# Designing a minibinder against UPF0235 protein W02_18180

The target is UPF0235 protein W02_18180, from an unclassified Nitrospira.

Target sequence: MNHDMIVETEDGAVLRVQVQPRGSRTECVGRQGDALKIRTVSPPVDGMANEELIRFLASALTVPRAAVTIQSGSQSRQKRVKIRGVTAQYIAGRLIPKEREP

Starting binder: SYYDYFKRLLERYERQLEEMPPEEARKAREVFVYYRNDLEDLEELEEGDENYEDEVETLEYYKELLDMYINSYFNR

Computed backbone of the complex, before any changes:
Amino acid sequence: MNHDMIVETEDGAVLRVQVQPRGSRTECVGRQGDALKIRTVSPPVDGMANEELIRFLASALTVPRAAVTIQSGSQSRQKRVKIRGVTAQYIAGRLIPKEREP
Amino acid sequence: SYYDYFKRLLERYERQLEEMPPEEARKAREVFVYYRNDLEDLEELEEGDENYEDEVETLEYYKELLDMYINSYFNR
């Protein structure tokens, strides 16, 4: 389990995210230091980039959008995202690529 | 240096945003907060750091957005 990137809490986990803007699609890129790098399409205005990130994580983790909140860094590429109802192991299994190349 | 370059642009953006009505400056100010935060991050990085080039590329993107919003106002 990667404790630098994902910290378990009583009711879920907190994931460190580094947003990579200017993407052609929303996708998880992989680990960047102690954060998970997630590519986004929307510019950082009108909450669009944050809404995109929340939607992506909720879908990828199969949780309601209400379970995903930006705990810190709402106006920064470096964000802490709380996901309720899941373990750190679950997040890692869904979002962190294994050593598999095409 | 990239830091000195982006720092000079930050100072220009601050002056330009102050000349704009708040409602016209709103989107640019949202991007400007991201820009300033990334510039602070770049200041903490050494050129050999993998994140250094990532921060430079990101600052260039925010620069493009800022130029777009600000020029839209001043060239109206």

Every structure and every shift in binding described here comes from computation, not experiment.

## 1. D38G + E64P

Binder Asp38, in helix 2, lies against target Arg77 and forms a salt bridge with it. Binder Glu64, in helix 3, pairs with target Arg22.

The predicted effect on binding, judged against the baseline (the best design so far, here the starting one), is a large reduction. The mutant cannot be placed reliably on the target. Two charge pairs are removed, and both glycine and proline tend to destabilize helices, so the interface and the fold may both suffer.

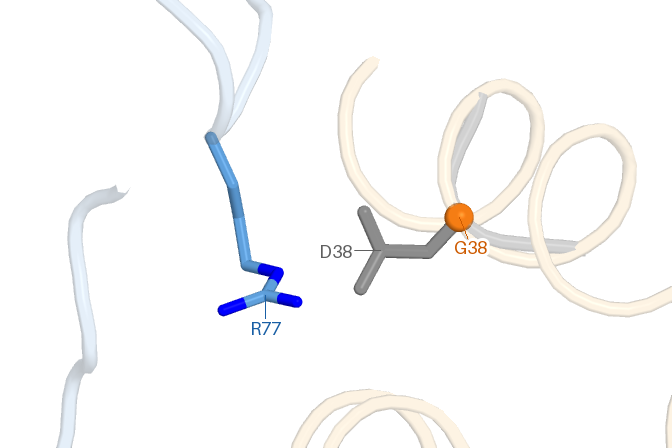
D38G beside target Arg77, with the old side chain in gray, the new one in orange and the target in blue. These views use one predicted model apiece and draw its polar contacts as dashes; only those that persist from model to model count as bonds in the text.

## 2. D38G + N51D

The binder again gives up Asp38, the partner of target Arg77, this time along with Asn51 in helix 3, which hydrogen-bonds to target Gln32.

This mutant is predicted to lose affinity. Gly38 makes no lasting contact, while Asp51 bonds to both Gln18 and Gln32 of the target. The extra hydrogen bond probably cannot repay the lost salt bridge.

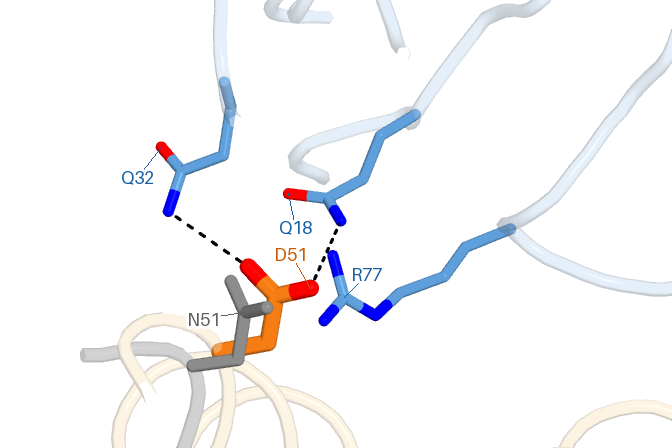
N51D with target Gln18, Gln32 and Arg77.

## 3. V33A + L65F

Binder Val33, in helix 2, rests against target Gln75. Binder Leu65, in helix 3, touches target Pro44.

Predicted binding moves sharply downward. Ala33 still meets Gln75, and Phe65 reaches target Pro43 as well as Pro44. Binder Glu30 and Asn37 gain contacts, but the salt bridge from binder Glu64 to target Arg22 disappears. The larger ring may displace helix 3, though the smaller alanine could also contribute.

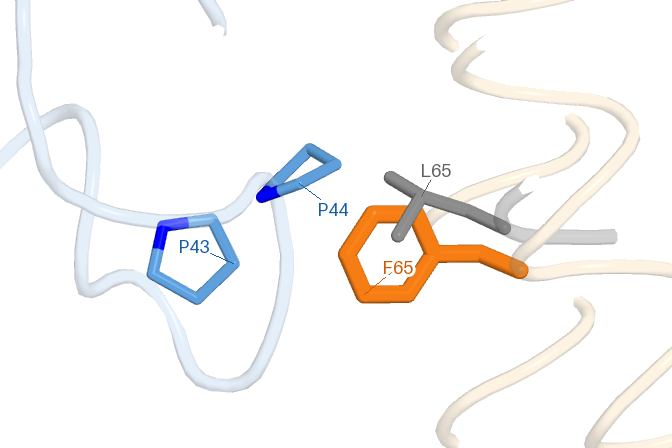
L65F with target Pro43 and Pro44.

## 4. D38Q + Y61T

Binder Asp38 pairs with target Arg77, while binder Tyr61, in helix 3, lies across target Pro21 and Arg22.

Against the baseline, the computed effect is a large reduction in binding. Gln38 offers Arg77 only a neutral hydrogen bond, and Thr61 reaches only Pro21. Helix 3 gains contacts with target Gln32, but helix 2 loses its links to target Gln75 and Lys79. Losing a charge and a broad aromatic surface plausibly loosens the fit.

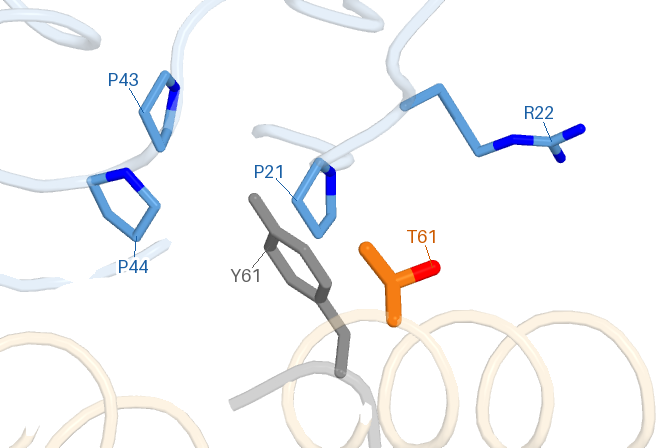
Y61T with target Pro21, Arg22, Pro43 and Pro44.

## 5. R26K + D38N

Both positions lie in binder helix 2 and form salt bridges, Arg26 with target Asp46 and Asp38 with target Arg77.

The mutant is expected to lose much of its affinity, and no dependable bound arrangement emerges. Lysine preserves the charge at position 26, whereas asparagine keeps the shape of aspartate without its charge. That makes D38N the likelier cause.

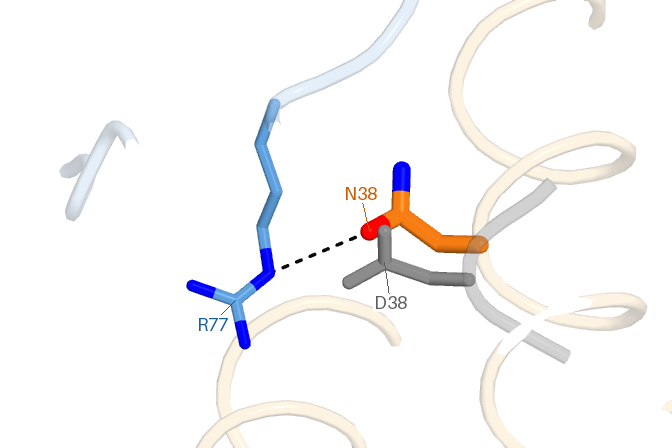
D38N with target Arg77.

## 6. Y34S + E64H

Binder Tyr34, in helix 2, nestles among target Pro44, Gln75 and Ser76, and hydrogen-bonds to target Lys79 and the backbone of Ser74. Binder Glu64 pairs with target Arg22.

The direction of predicted binding is steeply downward, and the mutant's position on the target is uncertain. Serine keeps a hydroxyl but has neither the reach nor the ring of tyrosine, and histidine cannot supply a negative charge. Either loss could matter.

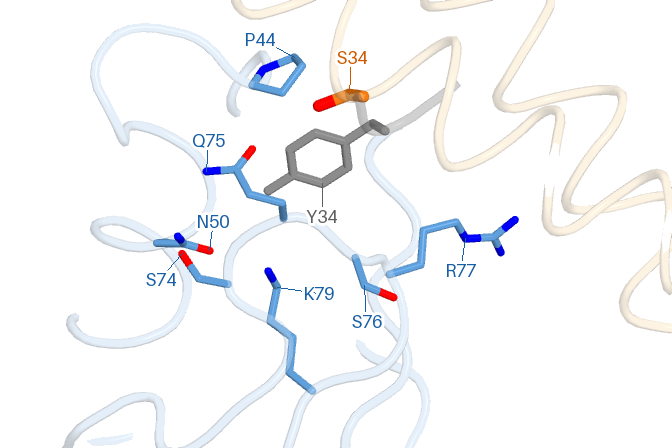
Y34S with target Pro44, Ser74, Gln75, Ser76 and Lys79.

## 7. R26K + Y62W

Binder Arg26 pairs with target Asp46, and binder Tyr62, in helix 3, leans against target Arg77.

The predicted effect on binding is roughly neutral, and the baseline stays. Lys26 keeps the salt bridge, which supports blaming D38N in mutant 5. Trp62 spreads over target Pro21, Pro44 and Arg77. Binder Tyr34 gains contact with Arg77, while binder Leu65 loses Pro44, so the larger ring seems to redistribute contact without a net benefit.

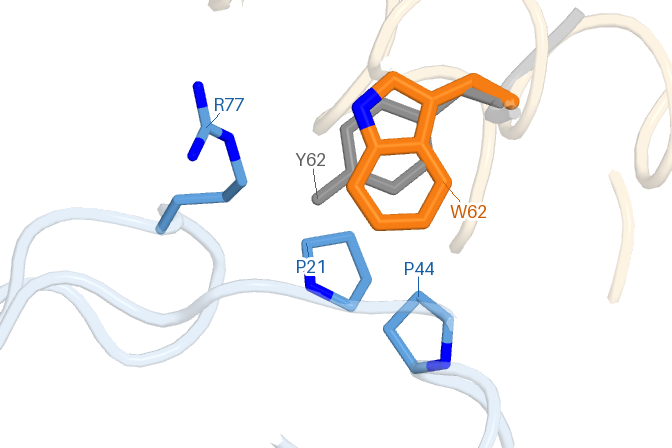
Y62W with target Pro21, Pro44 and Arg77.

## 8. N51D + L65F

Two changes seen earlier now meet in binder helix 3, where Asn51 bonds to target Gln32 and Leu65 touches target Pro44.

This mutant is predicted to lose a great deal of affinity. Asp51 keeps its bond, and Phe65 again covers target Pro43 and Pro44. Binder Glu30 and Val31 gain contacts, but binder Tyr34 loses its bond to target Lys79. Both Phe65 mutants sacrifice a polar interaction elsewhere, suggesting that the ring shifts the binder's seating.

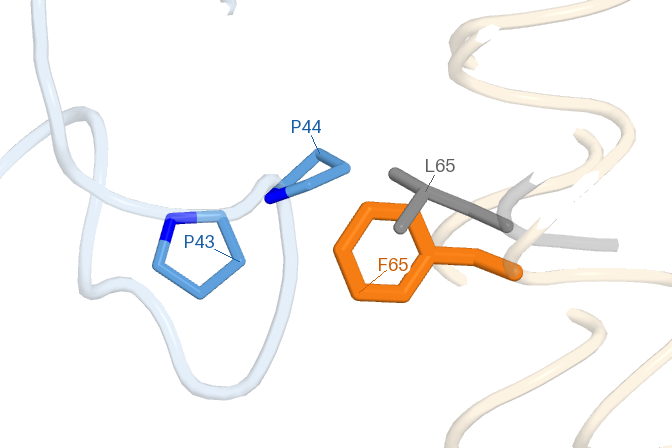
L65F with target Pro43 and Pro44.

## 9. D38S + D54Q

Binder Asp38 pairs with target Arg77. Binder Asp54, in helix 3, pairs with Lys37 on a target strand.

Computed binding heads far downward, with no trustworthy placement of the binder. Both replacements can form hydrogen bonds, but neither is charged. This basic part of the target probably needs acidic partners, although the two losses cannot be separated.

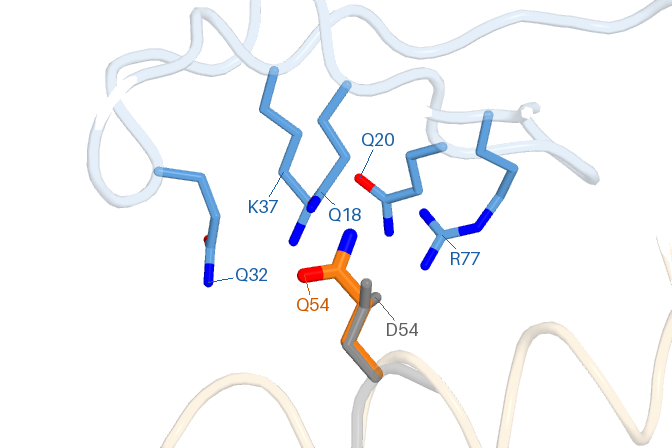
D54Q, laid onto the baseline's pose, with target Gln18, Gln20, Gln32, Lys37 and Arg77.

## 10. K27R + E55R

Binder Lys27, in helix 2, only grazes target Val45 and Asp46. Binder Glu55, in helix 3, forms a salt bridge with target Arg77.

Relative to the baseline, the modelled effect is a reduction in binding. Arg27 settles against Val45 and Asp46 and pairs with the latter. However, Arg55 puts a positive charge beside Arg77, and binder Leu65 loses touch with target Pro44. Turning attraction into repulsion likely outweighs the new salt bridge.

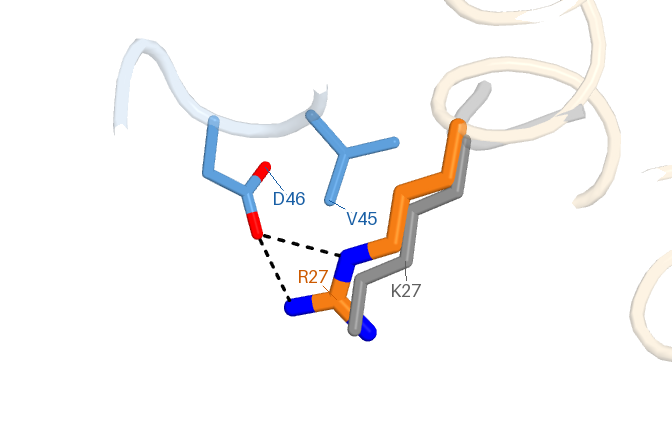
K27R with target Val45 and Asp46.

## 11. N51L + L65W

Binder Asn51 hydrogen-bonds to target Gln32, and binder Leu65 sits against target Pro44.

The mutant is expected to lose affinity by a wide margin. Leu51 touches Gln32 but cannot hydrogen-bond through its side chain, and Trp65 meets target Val45 in place of Pro44. As with phenylalanine, bulk at position 65 may fit poorly, here compounded by a lost polar bond.

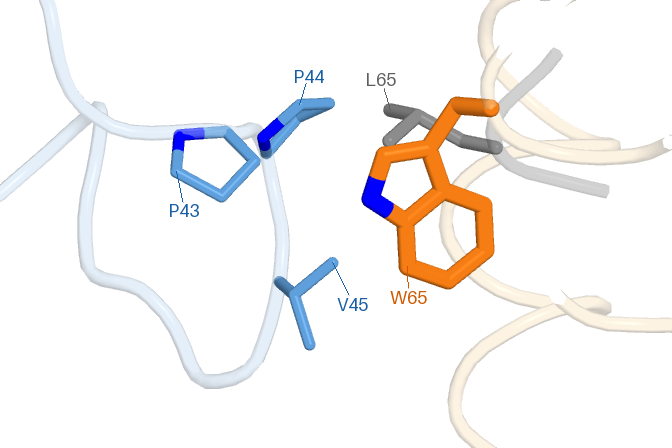
L65W with target Pro43, Pro44 and Val45.

## 12. R26Y + E30I

Binder Arg26 pairs with target Asp46. One helical turn along, binder Glu30 lies against target Val45 and bonds to the backbone of Asp46, despite being near that residue's negative charge.

Predicted binding falls a long way. Tyr26 makes only a hydrogen bond to Asp46, and Ile30 keeps the Val45 contact without the backbone bond. Binder Tyr34 gains target Arg77, while binder Val33 loses target Gln75. Relieving the charge repulsion apparently does not make up for weaker polar anchoring on this loop.

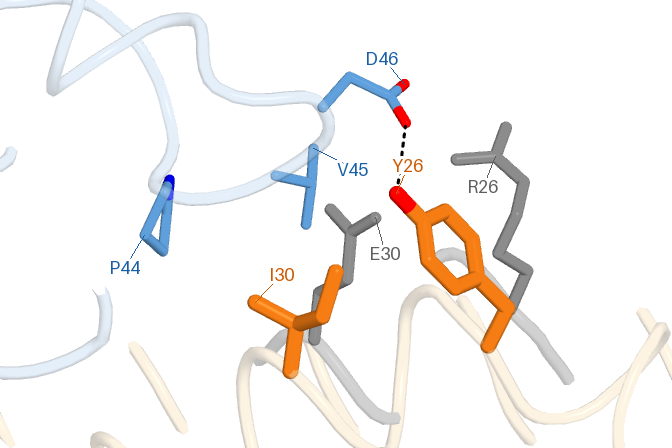
R26Y + E30I with target Pro44, Val45 and Asp46.

## 13. V33T + T58S

Binder Val33 rests against target Gln75. Binder Thr58, in helix 3, sits against target Pro21 and Arg77.

The predicted effect on binding is an improvement, and this mutant becomes the baseline. Thr33 keeps its contact and adds a hydrogen bond to Gln75. Ser58 keeps both neighbors and bonds to target Gln20 and Arg77. Binder Lys27 also pairs with target Asp46, and binder Asp54 meets Gln20.

Threonine adds a hydroxyl to a valine-like shape, while dropping a methyl at position 58 may let the existing hydroxyl orient better. The gain belongs to the pair, since neither change is tested alone.

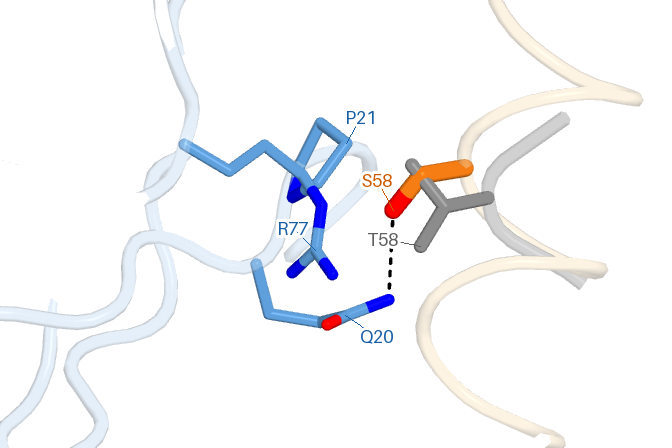
T58S with target Gln20, Pro21 and Arg77.

## 14. E30M + V31A

In the new baseline, binder Glu30 touches target Val45 and bonds to the backbone of target Asp46 and Gly47. Its neighbor in helix 2, Val31, only brushes target Pro44 and Val45.

This mutant is predicted to lose much of its affinity, and it finds no convincing bound position. Like isoleucine before it, methionine lacks the carboxylate that engages the loop backbone. That is a plausible cause, though trimming Val31 may matter too.

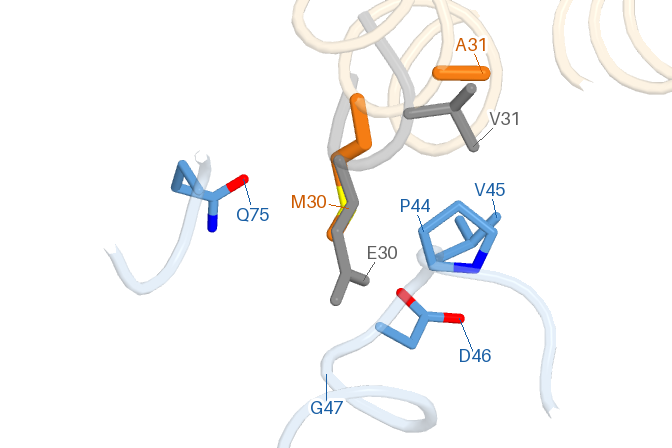
E30M + V31A with target Pro44, Val45, Asp46 and Gly47.

## 15. E55D + E60L

Binder Glu55 forms a salt bridge with target Arg77. Binder Glu60, also in helix 3, has no consistent contact with the target.

The direction of predicted binding is upward, and both changes join the baseline. Asp55 keeps the salt bridge and Leu60 remains out of contact, so the contacts do not explain the gain. A shorter acid might hold Arg77 with less flexibility, or leucine might stabilize the helix.

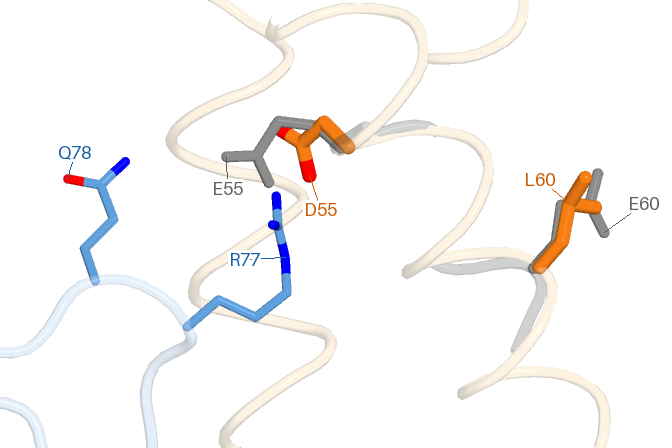
E55D + E60L with target Arg77 and Gln78.

## 16. E50K + Y61I

In binder helix 3, Glu50 touches target Gln32, and Tyr61 covers target Pro21 and Arg22.

Judged against the updated baseline, the computed effect is a large reduction in binding. Both replacements keep their partners. Binder Asp54 even gains a bond to target Gln18, and binder Glu57 engages target Gln20 and Arg39. The contacts thus offer no clear explanation. Isoleucine, like threonine, may be a poor substitute for a flat ring, or the added positive charge may be unwelcome near a basic surface.

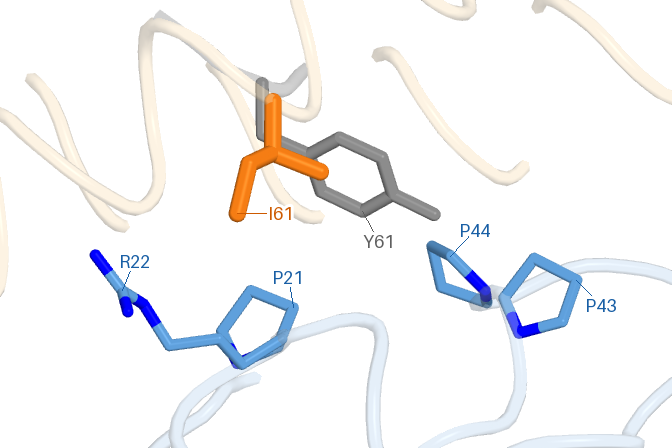
Y61I with target Pro21, Arg22, Pro43 and Pro44.

## 17. Y34R + S58I

Binder Tyr34 sits between target Pro44 and the Ser74 to Ser76 loop, and bonds to target Lys79. Binder Ser58 touches target Pro21 and bonds to target Gln20 and Arg77.

The mutant is expected to lose affinity heavily, and its placement is unreliable. Arginine removes the ring and would bring positive charge near Lys79 and Arg77. Isoleucine removes a hydroxyl and adds bulk where a small residue has served. Either could disrupt the interface.

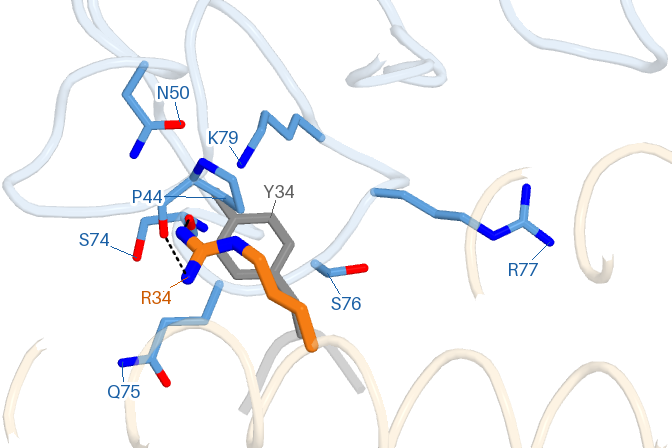
Y34R with target Pro44, Ser74, Gln75, Ser76, Arg77 and Lys79.

## What the target favors

The best design is mutant 15, which carries V33T + E55D + T58S + E60L. Its modelled interface is confident, and it is predicted to bind far better than the starting design.

Final binder: SYYDYFKRLLERYERQLEEMPPEEARKAREVFTYYRNDLEDLEELEEGDENYEDDVESLLYYKELLDMYINSYFNR

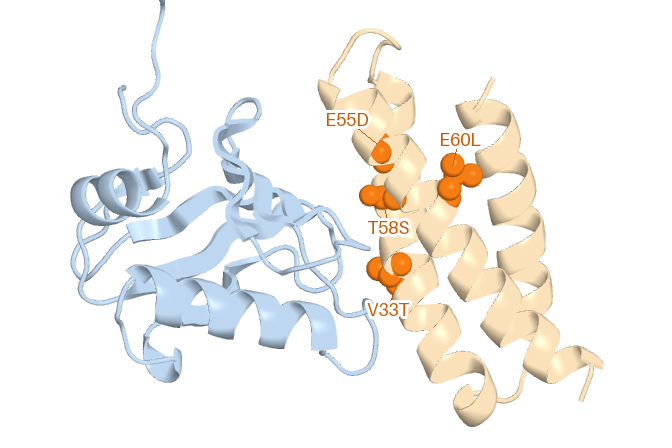
The whole final complex, with the target in pale blue, the binder in pale orange and the side chains that differ from the start as orange spheres.

Because the changes come in pairs, the lessons for single positions are inferences. The predictions most consistently favor acidic partners for target Arg77, supplied by binder Asp38 and Asp55, with a small hydroxyl-bearing Ser58 alongside. They also favor keeping binder Asp54 opposite target Lys37 and binder Glu64 opposite target Arg22.

At the target's Pro44 to Asp46 loop, the preference is for a positive residue at binder position 26 and for the backbone-bonding Glu30. Binder Asn51 suits the polar patch at target Gln18 and Gln32. Binder Thr33 fits against target Gln75, although its hydrogen bond does not persist in the final model.

Around target Pro21 and Pro44, the predictions favor tyrosine at binder positions 34 and 61, an aromatic ring at 62, where tryptophan appears tolerated, and leucine at 65. They argue against neutralizing the interface acids, placing positive charge near target Arg77, removing the rings at 34 or 61, and enlarging 58 or 65, even when a change brings extra contacts.